The target is an HU family DNA-binding protein from Chloroflexota, or possibly one domain of it.

Target sequence: MSLNKNKMVREIGRRTRLKNRDVQLMLETLIDVWTEELVAGGRIELENFLVLETQTIDRGENAGTVGGKDAPRYVRRVVARGSKKMRGLLKYFVE

The site spans its N-terminal helices, a set of strands with an adjoining loop, and its C-terminal helix. An 86-residue minibinder meets it mainly through a long first helix and a strand.

Starting binder: MSKDLKKFLIELFIYVLKELAKRLLKTFKEENEEGEYSELIFTINFDGDEFTLTFTFGPDDEDLEDLYDQIDESFEKFFEELMKAA

A model of the two together, with the target as the first chain:
């Protein structure tokens, strides 16, 4: 099973009848924009698809140790979930 | 909706998350100061099931290509589990 950009670009191009080059640019740009927002600690919500949010927790000098090593000072958590509608679509198809 | 569309949507979902993980890891690794470690945790909620992918990295880790391979492997395993549950 391939999870690569070229497969996504070709399938979207086929379904939309857009040129593959234009689809590639849009997909790359979308991911760039979302990356910038998540780095800034923002929230991304696309109705009917997904919700993304990131948290940065700085444990500081009091992080302590775990397993014989210093605990990580920074914890970055990305909460990624399918939207309610997206999860319903996937569940309905499978079950 | 067809099996083809469902498969495509799952593949798209995983592809997007994987690419975001790589870019977030790169950005956060570049923010680390000497001797610092960070964790990047993806908590993925899928119809009540929660899936957690954790990546730990610091300034002394191997180059980004090794970290990206770890991300690829983790998301490929996650995809396989989704296809079993789906």
């Amino acid at each position: 099973m391939s999870l690569n950009k070229n497969k996504m670009v070709r399938e979207i191009g086929r379904r939309t009848r857009l040129k593959n080059r234009d689809v590639q640019l849009m997909l790359e740009t979308l991911i760039d924009v979302w990356t910038e927002e998540l780095v800034a600690g923002g929230r991304i919500e696309l109705e009917n698809f997904l919700v993304l949010e990131t948290q940065t927790i700085d444990r500081g000098e009091n992080a302590g140790t775990v397993g014989g090593k210093d605990a990580p000072r920074y914890v970055r958590r990305v909460v990624a979930r399918g939207s309610k509608k997206m999860r319903g679509l996937l569940k309905y198809f499978v079950e | 909706m067809s099996k083809d569309l469902k498969k495509f949507l799952i593949e798209l979902f995983i592809y997007v998350l994987k690419e975001l993980a790589k870019r977030l890891l790169k950005t956060f690794k570049e923010e680390n100061e000497e001797g610092e470690y960070s964790e990047l945790i993806f908590t993925i909620n899928f119809d009540g099931d929660e899936f957690t992918l954790t990546f730990t990295f610091g300034p002394d880790d191997e180059d980004l290509e090794d970290l990206y391979d770890q991300i690829d492997e983790s998301f490929e395993k996650f995809f396989e589990e989704l296809m079993k549950a789906a």

Every structure and binding effect described here is a computational prediction, not a measurement. Edits always refer to the binder, and each design is made from and compared with the incumbent, the best design so far.

## Design 1

Q: What does V16I+S38R do?

A: It scores above the starting binder and becomes the incumbent. In the first helix, I16 rests on target W34, as valine did. On the strand, S38 only grazed the target, whereas the longer R38 lies against target Y74. Binder F28 and E36 also gain contact with Y74. Better coverage of that ring may explain the gain, but neither edit is isolated.

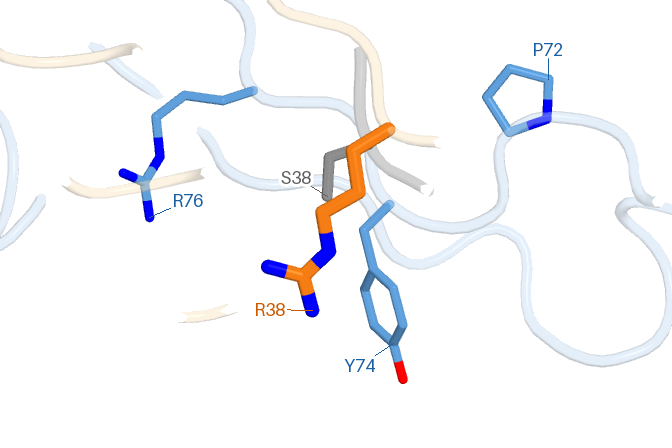
S38R near target P72, Y74 and R76, with the old side chain gray, the new one orange and target residues blue. Only one of the repeated predictions is pictured each time, with dashes for its possible hydrogen bonds; some don't hold up in repeat predictions, and the text doesn't count them.

## Design 2

Q: How does T43I fare?

A: It scores level with the incumbent and is not kept. Isoleucine trades a hydrogen bond to target R77 for packing against it, while the backbone bonds to target V78 and A80 persist. This strand pairing seems to accept either side chain.

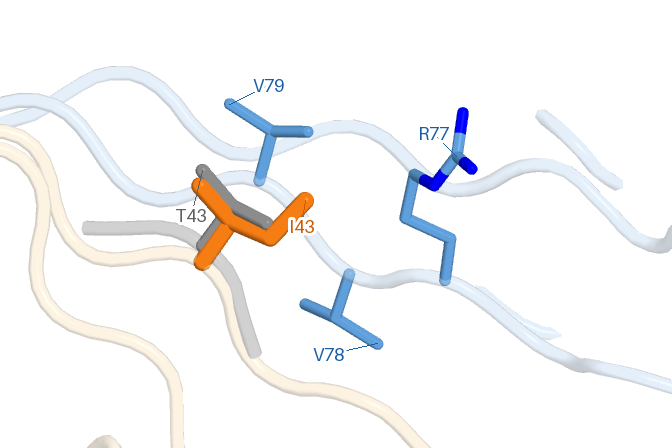
T43I beside target R77, V78 and V79.

## Design 3

Q: What follows from F13A?

A: The result is a better predicted binder and a new incumbent. F13 touched target F49 and L50; alanine keeps F49. Its helix neighbors L12, I16 and L17 gain contacts with target I12, F49 and L50, respectively. Removing the ring probably lets the helix settle against this hydrophobic surface.

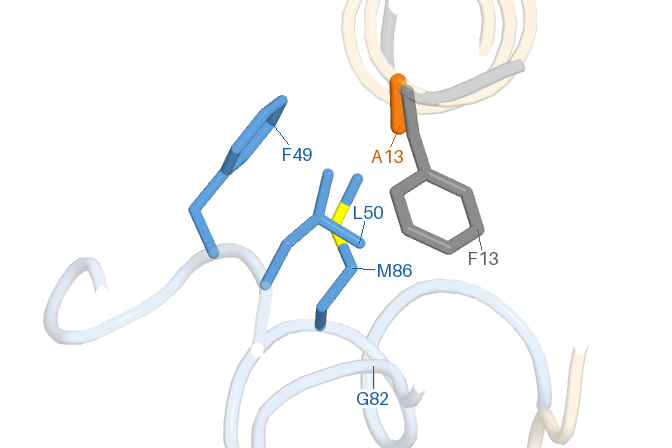
F13A with target F49, L50, G82 and M86.

## Design 4

Q: How does R38I compare?

A: It scores below the incumbent, so R38 stays. Arginine lay against target Y74, which isoleucine hardly reaches, and several first-helix contacts also disappear. A long, flexible side chain appears to suit this ring better than a short, branched one.

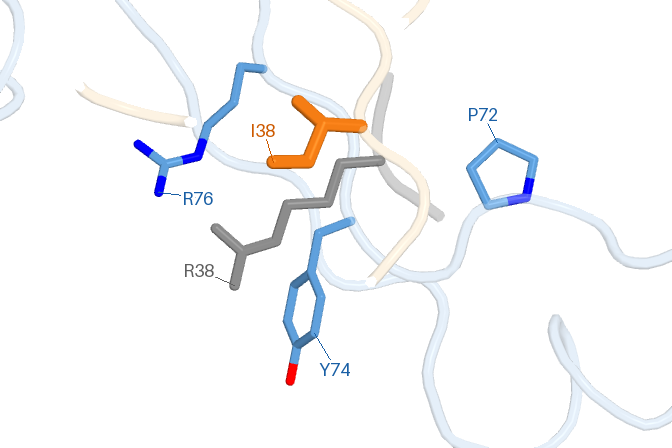
R38I near target P72, Y74 and R76.

## Design 5

Q: What about Y37K?

A: Predicted binding is essentially unchanged, and the incumbent stands. In this binder loop, tyrosine touched target D70 and made a backbone bond to R73. Lysine instead bonds to the backbone of target D70 and touches P72, apparently an even exchange.

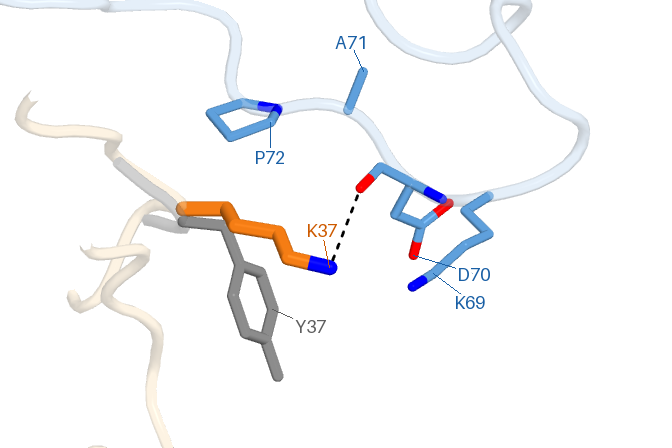
Y37K beside target K69, D70, A71 and P72.

## Design 6

Q: What does F8G+E39K+T56F produce?

A: A poorer predicted binder, which is discarded. Glycine loses the first-helix packing of F8 against target M8, E11 and I12, and generally destabilizes helices. K39 keeps its backbone bonds but loses the salt bridge to target R59. On the second strand, T56 skimmed target P72, and F56 finds no lasting contact. Losing F8 is a plausible cause, though the edits cannot be separated.

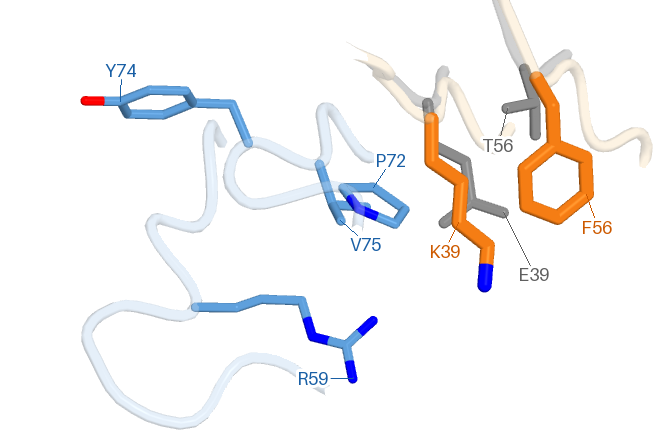
E39K and T56F with target R59, P72, Y74 and V75.

## Design 7

Q: Where does N45K+T56I land?

A: It roughly ties with the incumbent and is dropped. K45 preserves the strand's backbone bonds to target A80 and G82 and adds packing on R81, while I56 reaches target P72. Lost first-helix contacts, including binder I10 with target L90, may offset these additions.

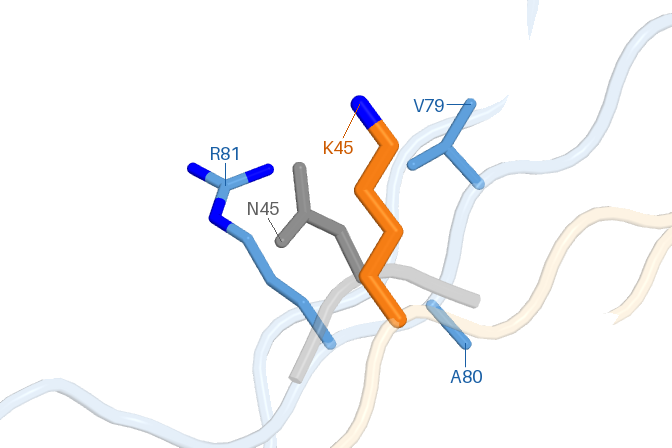
N45K beside target V79, A80 and R81.

## Design 8

Q: How does K6I+I16T+D47E perform?

A: It scores above the incumbent, and all three edits carry forward. I6 retains lysine's contacts with target L89 and F93 and adds Y92, a nonpolar patch suited to isoleucine. The smaller T16 gives up target L27 and L30, keeps W34 and F49, and adds L50. In a loop, the longer E47 forms a salt bridge with target R87, which aspartate scarcely reached. Any of these could contribute.

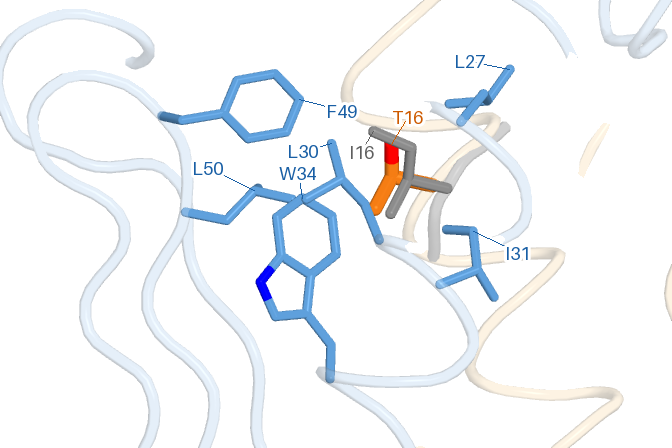
I16T among target L27, L30, I31, W34, F49 and L50.

## Design 9

Q: What is the effect of A13V?

A: The design is a poorer predicted binder, so alanine remains. A13 touched target F49 and L50, but valine touches only F49. Binder L12 loses target F49, and binder T16 and L17 lose L50. Even modest extra bulk seems to disturb the seating of the helix.

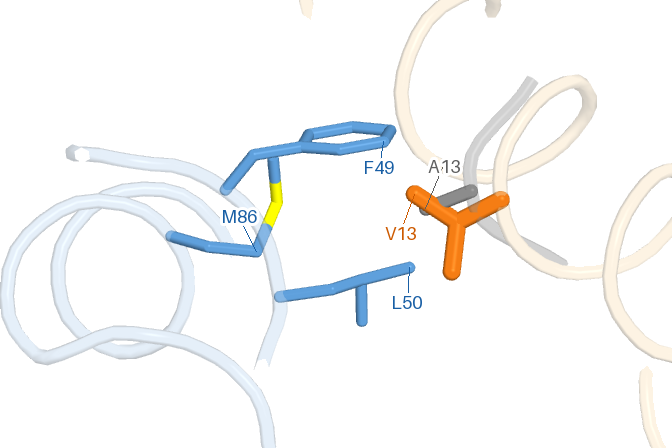
A13V with target F49, L50 and M86.

## Design 10

Q: What comes of F8W+A86M?

A: It scores far below the incumbent and is set aside. Tryptophan keeps target E11 and I12 but loses M8. At the binder's C-terminus, M86 moves onto target L90 and F93, whereas alanine touched V94. Binder I6 loses target L89 and Y92. Either larger side chain could be disrupting the fit.

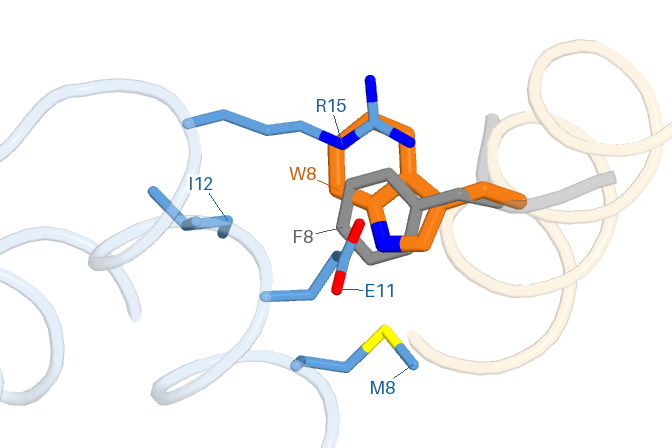
F8W with target M8, E11, I12 and R15.

## Design 11

Q: How does L20I compare?

A: It makes little difference to predicted binding, and L20 stays. Isoleucine retains target W34 and L52 but loses L38, while binder L24 gains target T35. This hydrophobic part of the helix interface appears to tolerate either isomer.

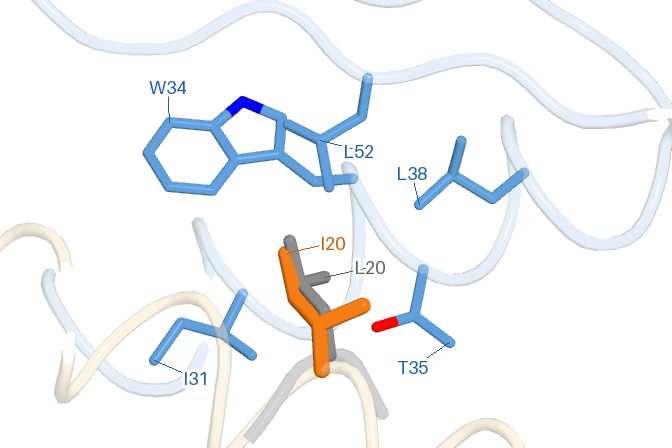
L20I among target I31, W34, T35, L38 and L52.

## Design 12

Q: What happens with K7Q+F8T?

A: The design is a far poorer predicted binder and is not adopted. Q7 touches target F93, as lysine did. T8 merely brushes target E11, losing the ring's packing on M8 and I12, and binder E11 loses its salt bridge to target K7. Every replacement of F8 so far accompanies a decline, suggesting a close fit for phenylalanine, although none is tested alone.

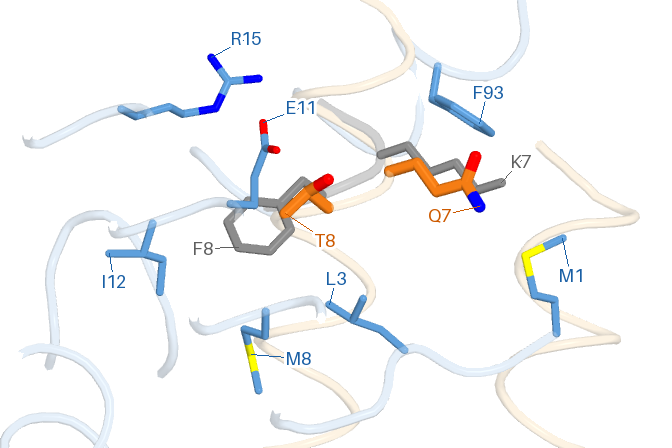
K7Q and F8T with target M1, L3, M8, E11, I12, R15 and F93.

## Design 13

Q: How does Y37K+E81K+A86V fare?

A: It falls far below the incumbent, which stays. K37 keeps the backbone bond to target R73 and adds contacts with D70 and P72. Position 81, in the second helix, has no stable target contact before or after. V86 shifts from target V94 to F93, and binder K3 and K7 lose interactions with F93. Since Y37K was neutral on an earlier incumbent, crowding by V86 or the charge reversal at 81 seems the likelier cause.

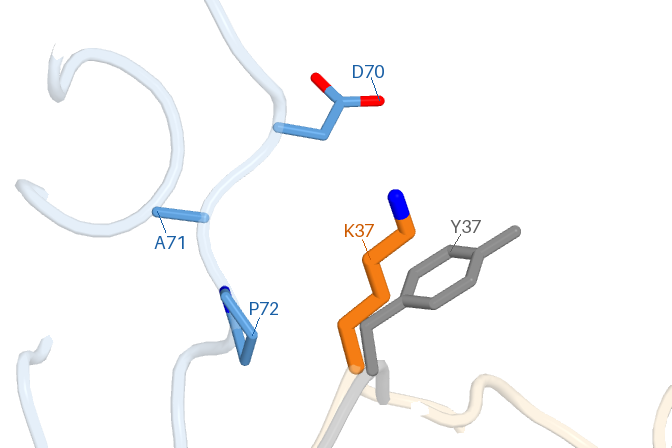
Y37K beside target D70, A71 and P72.

## Design 14

Q: What does A13F+F42H give?

A: A much poorer predicted binder, so neither edit is kept. F13 adds target R81, G82 and M86 to alanine's contacts, but binder T16 loses target L50 and binder K3 loses F93. On the strand, H42 touches target V78, as phenylalanine did. The result fits the earlier preference for a small residue at 13, though the more polar H42 may share responsibility.

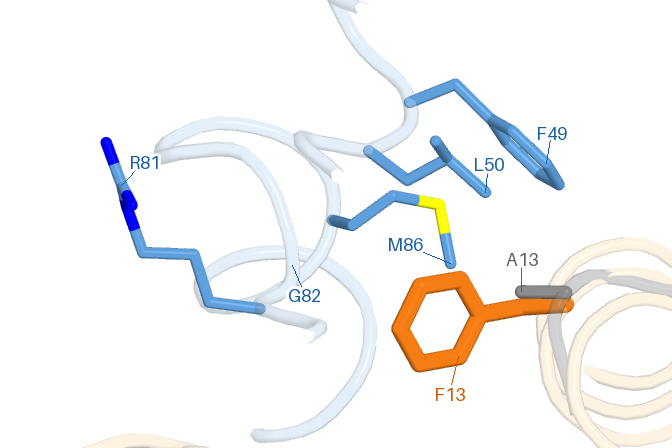
A13F with target F49, L50, R81, G82 and M86.

## Design 15

Q: What about E80Q?

A: It scores about the same, leaving the incumbent in place. E80, in the second helix, had no persistent target contact; glutamine hydrogen-bonds to target S2. Binder E76 meanwhile loses contact with target L3. An added hydrogen bond at the edge need not improve predicted binding.

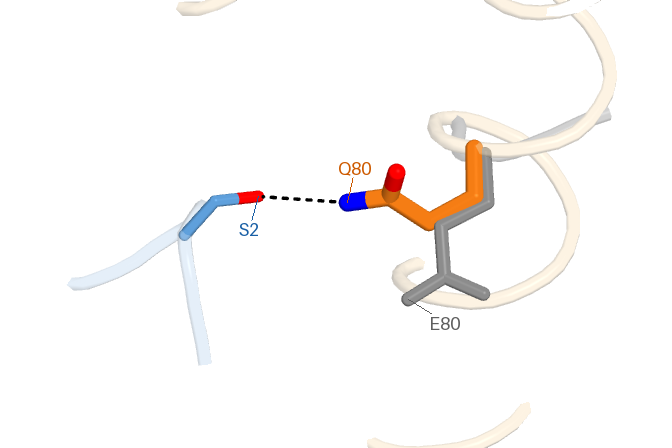
E80Q beside target S2.

## Design 16

Q: Where does E19F+E76Y land?

A: Far below the incumbent, and both edits are dropped. In the first helix, F19 touches target I31, as glutamate did. In the second, E76 hydrogen-bonded to target S2 and the backbone of S2 and L3, whereas tyrosine only rests against M1. Losing that hold on the target's N-terminus is a likely cause, though F19 is not excluded.

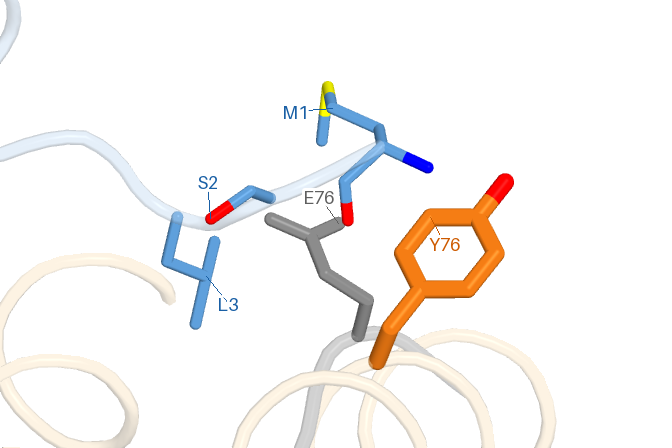
E76Y with target M1, S2 and L3.

## Design 17

Q: How does I41T perform?

A: Predicted binding holds about steady, and I41 stays. Threonine loses packing on target V75 but preserves the backbone bonds to R76 and V78. Both residues are beta-branched and suit strands, which may explain the tolerance.

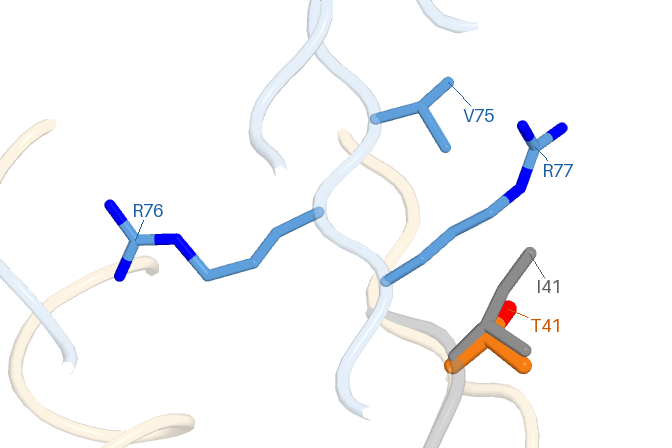
I41T beside target V75, R76 and R77.

## What the predictions favor

Design 8 is the best overall. It carries K6I+F13A+V16T+S38R+D47E relative to the start and is a far better predicted binder, with a confidently modelled interface.

Final binder: MSKDLIKFLIELAIYTLKELAKRLLKTFKEENEEGEYRELIFTINFEGDEFTLTFTFGPDDEDLEDLYDQIDESFEKFFEELMKAA

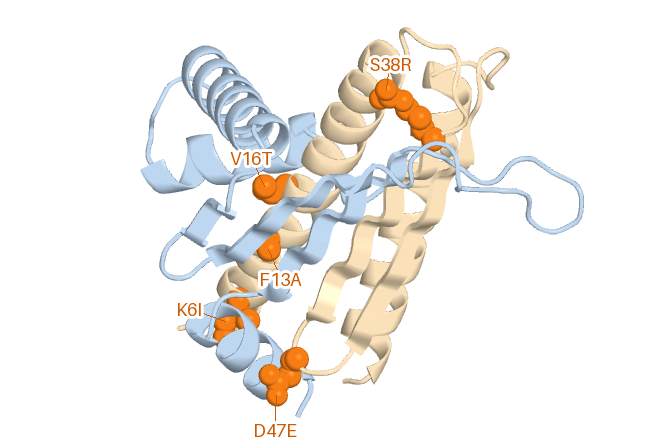
The final complex, with the target pale blue, the binder pale orange and side chains that differ from the start as orange spheres.

The predictions favor a closely seated first helix. The clearest preference is for small alanine at binder position 13, facing target F49 and L50. The best design also has F8 against target M8 and I12, nonpolar I6 on the target's C-terminal helix, and compact T16 by target W34, though these are only tested in combinations. Position 20 accepts leucine or isoleucine.

Along the binder strand, positions 39, 41, 43 and 45 pair with the target's backbone and appear less particular about side chains. Position 38 favors the reach of arginine toward target Y74. At the edges, the best design uses glutamate at 47 for target R87 and at 76 for the target's N-terminal backbone.

The predictions argue against bulk at binder position 13 and shortening R38. More tentatively, they argue against replacing F8 or E76 and enlarging A86. Extra contacts at an edited residue seem worth little if its neighbors lose theirs.